Editing a minibinder against a Bacteroidota PH domain-containing protein

The target is a PH domain-containing protein from Bacteroidota, or possibly one domain of it: MFKKLFSSNKSVLSNAEVEAAMTTVDGVKLGESDDMLLYGGFQELNDYLFFEALFVSKKSFKTMDGATIIFKSSKGDLTLPSSIQEFECEYAKPLQRHVAQVSFDIDKSGIKKIQAKSYDSVEFKVKKKVFNLLNVK

The starting binder has 80 residues: MSPEEKVLDALRELSKKKSEDFNFPANAFYTYLQKLAKKFFGVKSFSSPESFVKFLAEKFKDAPDEIKKEILEFLEELFN

Backbone model:
């Protein structure tokens, strides 16, 4: 649930101000760049394991051809495909950000790698756009 | 209320909840239902959560018993 921000008449909120307004996110922060915040969690539904991502971005994106997220590390990369092909951002006026919740197919070994936070960076590729995020500590 | 009506009401609430809040369980369930719809009915995608809810409500009666069970069980957990 969003809080109403007192600075709604300012031109741009910082990532820190946006995070302060997001008091009900159920995920763990997994990455950040100037353009994007990434939060994530995991869900299991019968035979399906999902990495659930929340992208909070200065730039919008949409696709009909899915997307890919890559957790990069010196010991190897973890590449996850989006679970569905078609999705797009919605603009969250209180945050001055485009937001999207995107599911990615994952297995148990991938969950362990993300939970260990041993990766150095995250690359999110959607259509012609590439977002590069640094791991957070 | 009939089982079909219960499913329709629950799917409407799911669509509303997904659009109003950041909710990983609800979003994961929406994704799961899309994968099941593709697997059992051959549907590629939906233009909106509302159209998806209408599709599932119309097809629920004809769905395999495994799908019916999974949908009902999760909707009860989600809304209880």
């Amino acid at each position: 649930m969003f809080k109403k921000l007192f600075s709604s008449n300012k031109s741009v909120l910082s990532n820190a101000e946006v995070e302060a307004a997001m008091t009900t996110v159920d995920g763990v922060k997994l990455g950040e760049s100037d353009d994007m915040l990434l939060y994530g969690g995991f869900q299991e539904l019968n035979d399906y394991l999902f990495f659930e991502a929340l992208f909070v971005s200065k730039k919008s994106f949409k696709t009909m051809d899915g997307a890919t997220i890559i957790f990069k590390s010196s010991k190897g990369d973890l590449t996850l495909p989006s679970s569905i092909q078609e999705f797009e951002c919605e603009y969250a006026k209180p945050l001055q950000r485009h937001v999207a919740q995107v599911s990615f197919d994952i297995d148990k070994s991938g969950i362990k790698k993300i939970q260990a936070k041993s990766y150095d960076s995250v690359e999110f590729k959607v259509k012609k756009k590439v977002f590069n995020l640094l791991n957070v500590k | 209320m009939s089982p079909e009506e219960k499913v329709l009401d629950a799917l409407r609430e799911l669509s509303k909840k997904k659009s109003e809040d950041f909710n990983f369980p609800a979003n994961a369930f929406y994704t799961y239902l899309q994968k099941l719809a593709k697997k059992f009915f051959g549907v590629k995608s939906f233009s909106s959560p509302e159209s998806f809810v209408k599709f599932l409500a119309e097809k629920f009666k004809d769905a395999p018993d495994e799908i019916k069970k999974e949908i009902l069980e999760f909707l009860e957990e989600l809304f209880n």

The site is a face of the target's strands, with neighboring loops. The binder lays its second helix across target Gln43, Leu45, Phe50, Glu52 and Ser103, while the preceding loop reaches target Met22, Leu54 and Val99.

All structures here are model-generated, and their effects on binding are predicted, not measured. Each mutant is made from the best design so far, the incumbent, and compared with it. Edits always name binder residues.

We begin with Ser15Asp + Phe22Tyr + Pro25Lys. Ser15 has no lasting target contact, loop residue Phe22 rests on target Met22, Leu54 and Val99, and Pro25, in helix 2, meets target Gln43. The mutant is superior by the score and becomes the incumbent. Tyr22 lies on target Leu54, Val99 and Gln101, Lys25 keeps the Gln43 contact, and Asp15 stays clear. Tyrosine's polar tip may suit the edge of this hydrophobic patch, but the three effects cannot be separated.

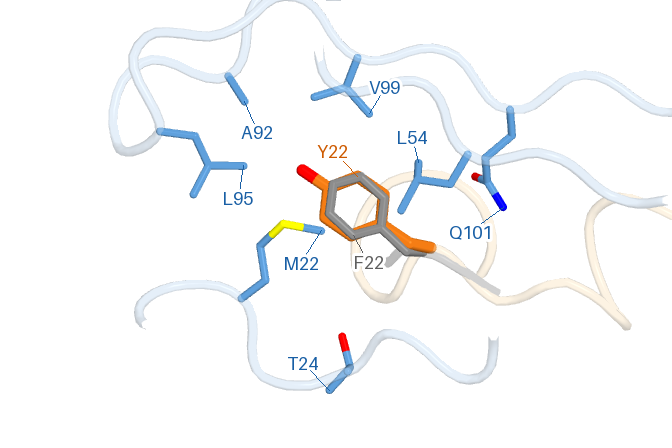
Phe22Tyr near target Met22, Leu54, Val99 and Gln101, with the old side chain gray, the new one orange and target residues blue. Here and below, any dashes link polar atoms that lie close in one sampled model; the description keeps to bonds found in a majority of the models.

Asn23Ser changes a loop residue that makes a backbone hydrogen bond to target Gln101. The score is about level, so the incumbent stays. Ser23 keeps the bond, and binder Tyr22 adds another to Gln101. A backbone bond probably asks little of the side chain.

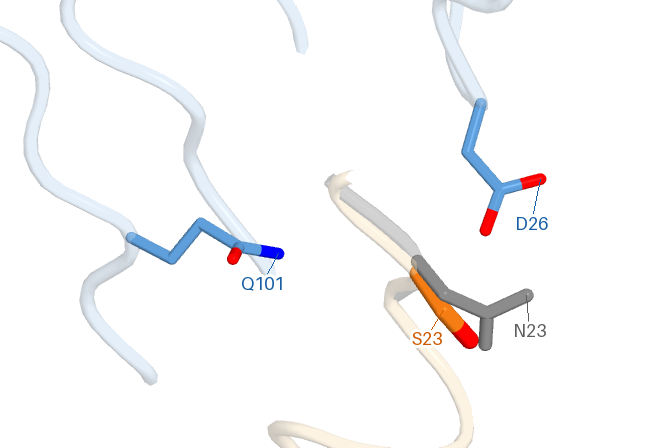
Asn23Ser with target Asp26 and Gln101.

Ala28Ile + Phe29Tyr + Thr31Tyr alters helix 2. Ala28 sits against target Gln43 and Glu52, Phe29 covers target Leu45, and Thr31 touches target Phe50 and hydrogen-bonds to Ser103. This mutant is far inferior by the score and is dropped. The model cannot place it with confidence. All three side chains grow, so crowding is plausible, though no single edit can be blamed.

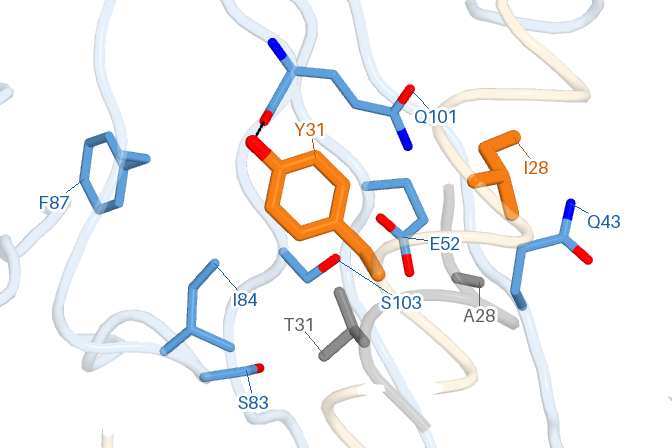
Thr31Tyr and Ala28Ile near target Gln43, Glu52, Gln101 and Ser103.

In Ala28Asn + Ser47Thr, the same alanine against target Gln43 and Glu52 changes along with a loop serine that grazes target Glu86. The pair is expected to hurt greatly and is discarded. No reliable complex emerges. Both mutants that enlarge Ala28 fare badly, suggesting room for little more than a methyl group, although neither tests it alone.

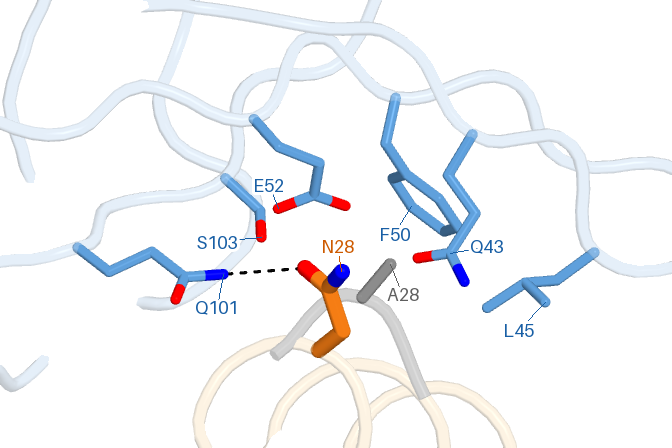
Ala28Asn among target Gln43, Leu45, Phe50 and Glu52.

Next is Asp21Lys + Phe46Tyr + Ser47Gly. Asp21, in helix 1, makes a backbone hydrogen bond to target Thr24, while loop residues Phe46 and Ser47 brush target Glu86. Little change is expected, and the incumbent stands. Lys21 only skims Thr24, Tyr46 loses touch, and Gly47 still brushes Glu86. These peripheral contacts seem to count for little.

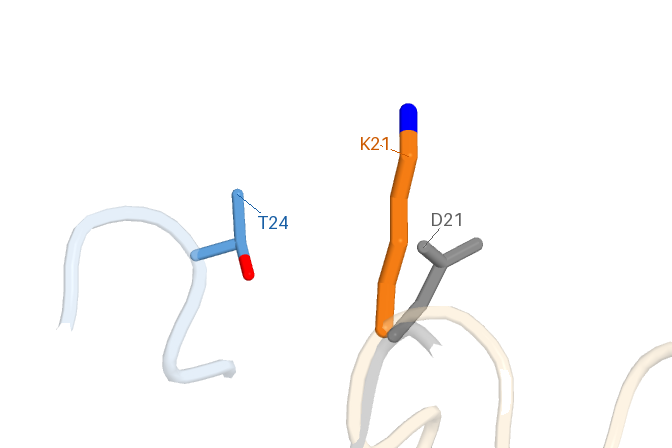
Asp21Lys beside target Thr24.

Phe24Trp + Ser47Ala pairs the loop serine near target Glu86 with an extensively packed residue of helix 2. Phe24 lies on target Asp26, Gly27, Gly40, Gly41, Glu52, Ala53 and Leu54, with a backbone hydrogen bond to Asp26. By the score the mutant is greatly inferior, and it is set aside. Its position on the target is uncertain. Since position 47 has just accepted glycine, tryptophan is the likelier cause: the target's glycines leave a shallow hollow that a double ring may overfill.

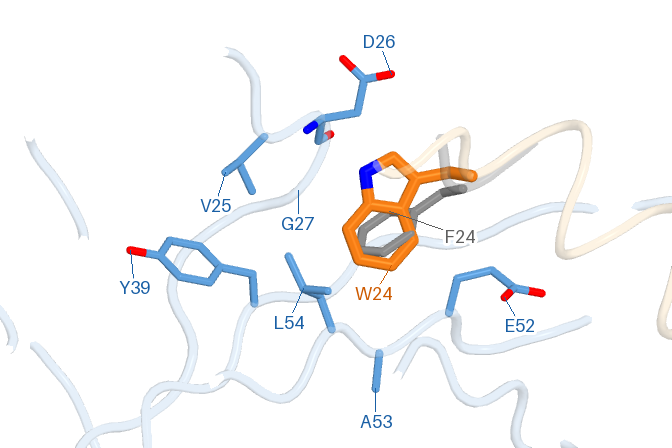
Phe24Trp near target Asp26, Gly27, Tyr39, Glu52 and Leu54.

Consider Lys18Arg + Glu73Ser. Lys18, in helix 1, lightly touches target Gln101, and Glu73, in helix 4, has no regular partner on the target. The edits are expected to help and are carried forward. Arg18 forms a salt bridge with target Glu90 and a backbone hydrogen bond to Gln101, while binder Asn23 loses its own bond to Gln101. Ser73 touches nothing. Arginine's long reach toward a carboxylate offers a reason, though it is not tested alone.

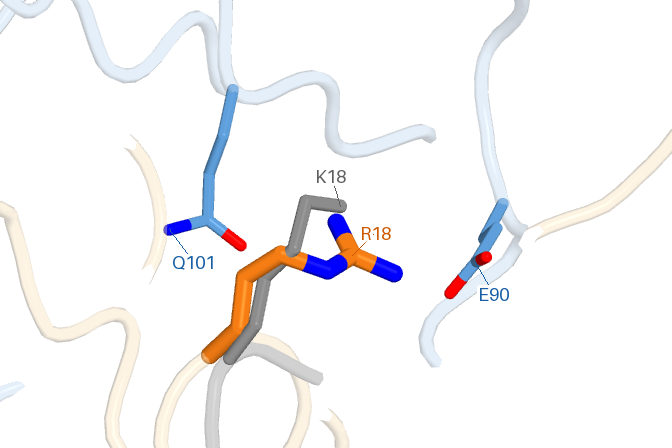
Lys18Arg with target Glu90 and Gln101.

Phe24Met + Phe29Gln replaces two rings, one in the hollow over target Gly27, Gly40 and Gly41, the other on target Leu45. The result is superior by the score and takes over as incumbent. Met24 packs against target Asp26, Gly27, Tyr39, Gly40 and Glu52 and makes a backbone hydrogen bond to Asp26. Gln29 still meets Leu45. Flexible methionine may follow the hollow well, and glutamine may suit a partly exposed position; either could supply the gain.

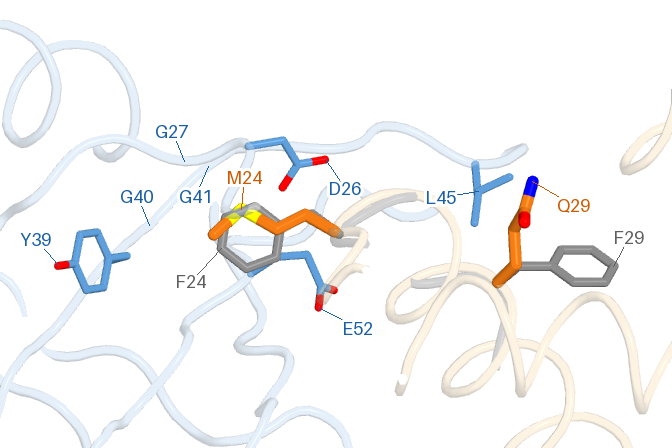
Phe24Met and Phe29Gln with target Asp26, Gly27, Tyr39, Gly40 and Leu45.

Leu78Ala shortens a helix 4 residue with no lasting target contact. It is expected to help, so it is kept. Ala78 makes no contact either, and the interface offers no explanation.

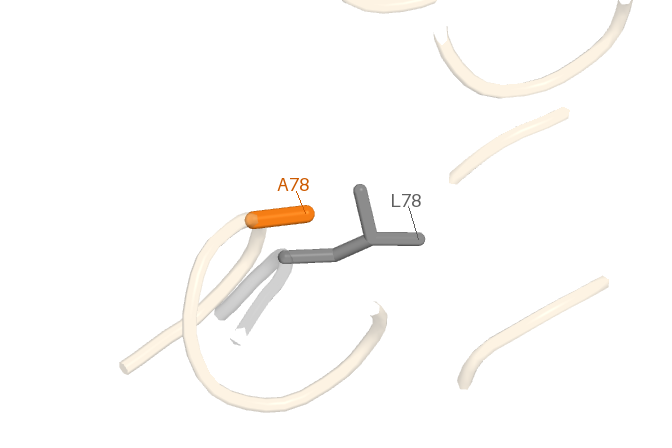
Leu78Ala, with no target residue close enough to draw.

Asn27Leu + Lys35Asn changes two polar residues of helix 2. Asn27 hydrogen-bonds to target Glu52 and Ser103 and leans on Gln101. Lys35 lies along target Tyr48, Phe50 and Ser83, bonding to the Ser83 backbone. The score rates this mutant far inferior, and it is rejected. No dependable binding arrangement is predicted. Leucine cannot make Asn27's side-chain hydrogen bonds, and asparagine lacks lysine's reach and charge, so either loss could be responsible.

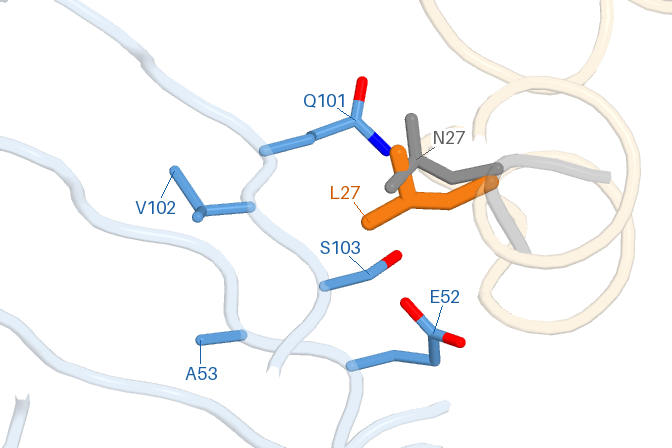
Asn27Leu near target Glu52, Gln101 and Ser103.

Tyr30Phe removes a hydroxyl from a helix 2 residue that does not steadily touch the target. This proves superior by the score and joins the incumbent. Phe30 also stays clear, but other binder contacts shift. Lys35 gains a salt bridge with target Asp105, Lys38 gains one with target Glu86, and Phe46 makes a backbone hydrogen bond to Glu86. Asp21 and Ser45 lose their bonds to target Thr24 and Glu86, respectively. The effect appears indirect, perhaps a small reseating of the helix.

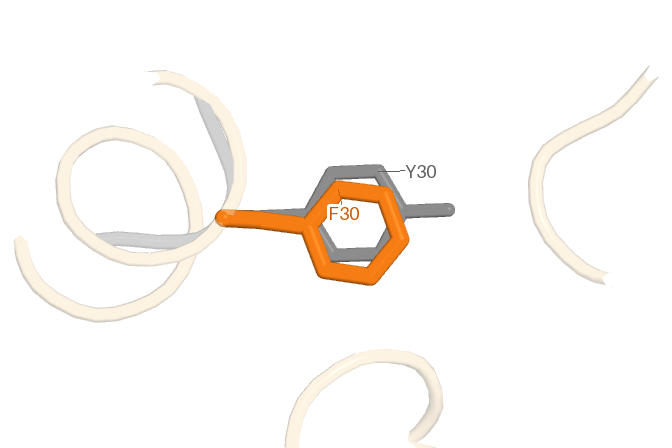
Tyr30Phe, with no target residue within drawing range.

Now take Met24Phe + Phe46Tyr + Phe74Val. Met24 fills the target's glycine-lined hollow, Phe46 has its backbone bond to target Glu86, and Phe74, in helix 4, grazes target Leu45 and Asn46. The mutant is comparable by the score and is not adopted. Phe24 regains target Gly41, Ala53 and Leu54 but leaves Tyr39. Tyr46 only brushes Glu86, and Val74 loses contact. Binder Tyr32 gains packing on target Leu45, while Lys38 loses its salt bridge. Gains and losses may cancel.

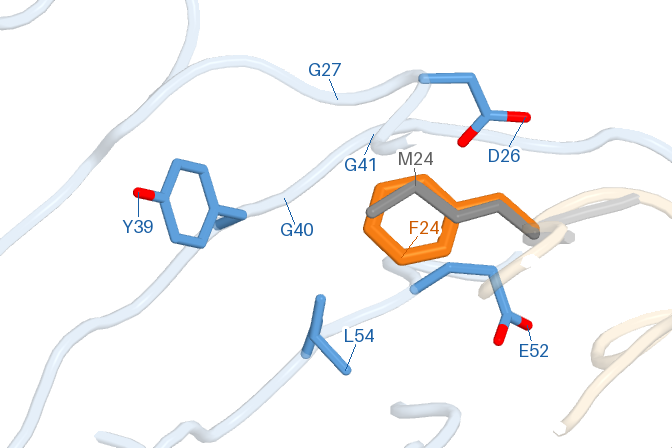
Met24Phe with target Gly27, Tyr39, Gly40, Gly41 and Leu54.

Lys25Asn alters the residue resting on target Gln43. It is expected neither to help nor to hurt appreciably, and Lys25 stays. Asn25 keeps the packing and adds a hydrogen bond to Gln43. Binder Tyr32 again meets target Leu45, but Lys35 loses its salt bridge to target Asp105. An added bond may bring little where water competes for it.

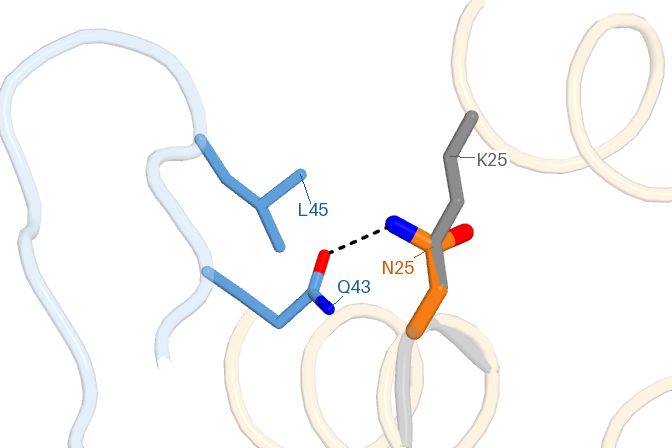
Lys25Asn with target Gln43 and Leu45.

In Ser47Lys + Phe74Val, Ser47 by now has no steady target contact, and Phe74 just reaches target Leu45 and Asn46. The score finds the pair superior, and both edits are retained. Neither new side chain holds a target contact. Binder Tyr32 gains packing on Leu45, but it also did so in two neutral mutants, so the contacts leave this gain unexplained.

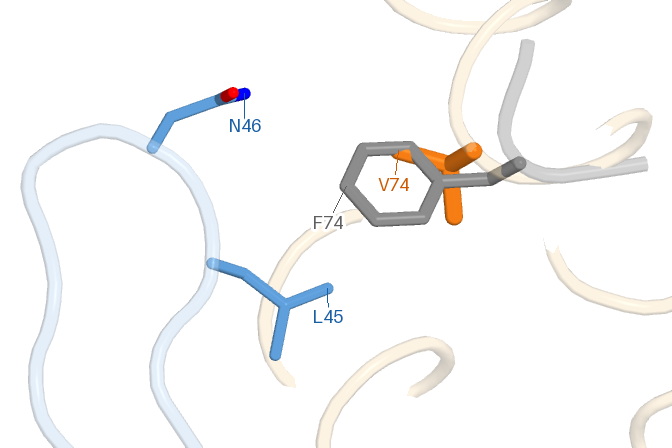
Phe74Val near target Leu45 and Asn46.

Tyr22Phe restores the original ring at a position lying on target Met22, Leu54 and Val99. The score hardly moves, and tyrosine remains. Phe22 touches the same residues, while binder Met24 and Ser45 lose their packing on target Tyr39 and Glu86, respectively. The hydroxyl seems dispensable here, which points to the ring as the useful part.

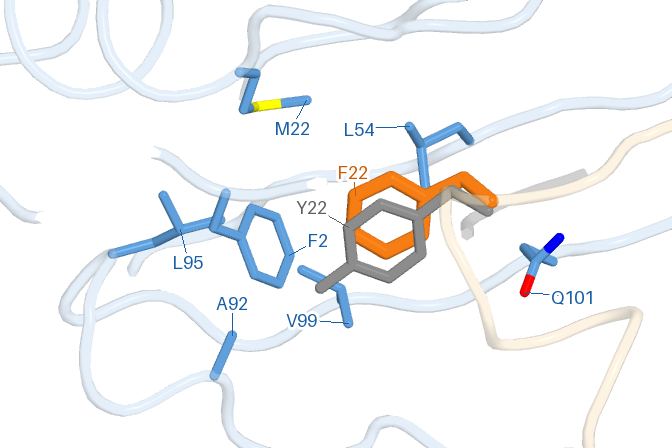
Tyr22Phe near target Met22, Leu54, Leu95 and Val99.

Asn23Tyr + Lys44Gln changes two loop residues with only glancing contacts, Asn23 to target Asp26 and Gln101, and Lys44 to target Glu86. The combination is expected to hurt and is left behind. Tyr23 engages no more than asparagine did, and Gln44 loses contact. Binder Tyr22 gains packing on Gln101, but Lys38 loses its salt bridge to Glu86, and Glu70 its hydrogen bond to target Asn46. Removing positive charge near Glu86 may contribute, as may the bulk at position 23.

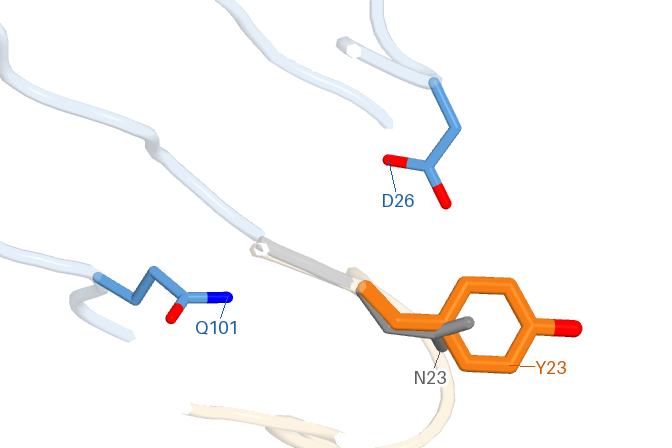
Asn23Tyr with target Asp26 and Gln101.

Met24Phe now comes alone, replacing the methionine that lies on target Asp26, Gly27, Tyr39, Gly40 and Glu52. The two designs are about equal by the score, so methionine stays. Phe24 gives up target Asp26 and Tyr39 but reaches Gly41 and Leu54. Either side chain apparently fills the hollow, hinting that the earlier paired gain owed more to Phe29Gln, although the background has since changed.

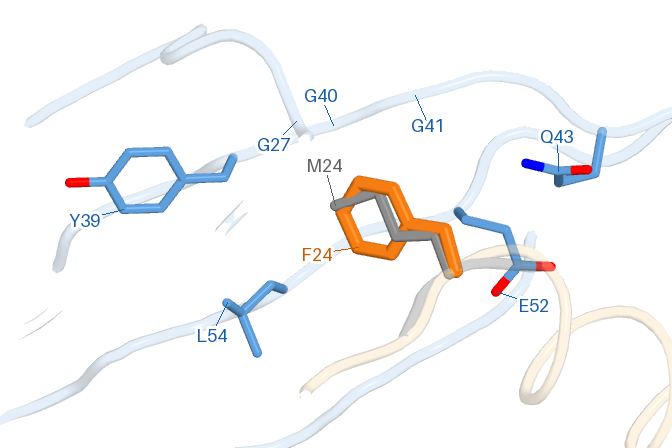
Met24Phe among target Gly27, Gly40, Gly41, Glu52 and Leu54.

With Lys25Arg + Glu70Ala, the old residues are the lysine on target Gln43 and a helix 4 glutamate hydrogen-bonded to target Asn46. No real change is expected, and the incumbent holds. Arg25 hydrogen-bonds to target Gln43 and the Glu44 backbone and packs on Gln43 and Leu45. Ala70 loses contact, and binder Ser45 slips off target Glu86. The changes may offset each other, or each may matter little.

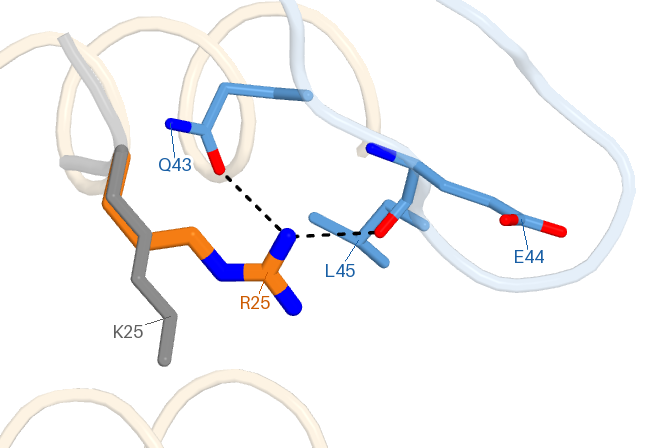
Lys25Arg with target Gln43, Glu44 and Leu45.

The best design overall is the incumbent established by Ser47Lys + Phe74Val. It is far superior to the start by the score, and its interface is confidently predicted. It carries Ser15Asp + Lys18Arg + Phe22Tyr + Phe24Met + Pro25Lys + Phe29Gln + Tyr30Phe + Ser47Lys + Glu73Ser + Phe74Val + Leu78Ala.

Its sequence is: MSPEEKVLDALRELDKKRSEDYNMKANAQFTYLQKLAKKFFGVKSFKSPESFVKFLAEKFKDAPDEIKKEILSVLEEAFN

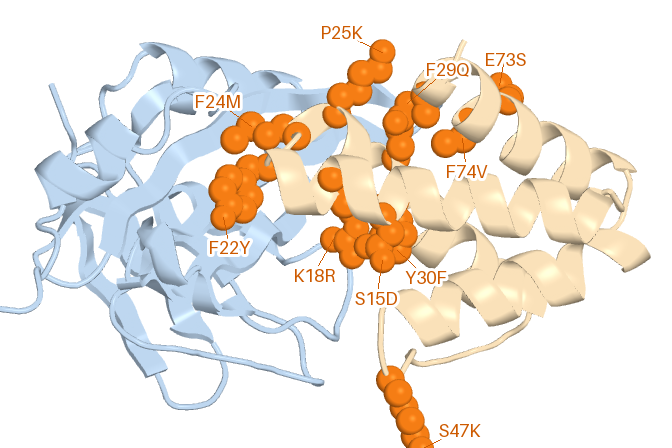
The final complex, with the target pale blue, the binder pale orange and side chains that differ from the start as orange spheres.

The predictions favor a binder whose second helix and preceding loop carry the interface. Position 22 suits an aromatic ring against target Met22, Leu54 and Val99, and position 24 takes methionine or phenylalanine in the glycine-lined hollow. The favored helix keeps Asn27 bonded to target Glu52 and Ser103, a small Ala28, Thr31 against target Phe50 and Ser103, and Tyr32, never edited, across target Leu45, Asn46, Tyr48 and Phe50. Binder Lys35 and Lys38 supply positive charge to target Asp105 and Glu86.

The edges allow more freedom. Position 25 accepts lysine, asparagine or arginine, and glutamine serves at 29. Arg18 keeps its backbone bond to target Gln101, though its Glu90 salt bridge is absent from the final model. Phe30 and Ala78 are favored without touching the target. On evidence from combined edits, the predictions argue against tryptophan at 24, larger side chains at 28 and 31, tyrosine at 23 together with loss of Lys44, and giving up the polar contacts of Asn27 and Lys35.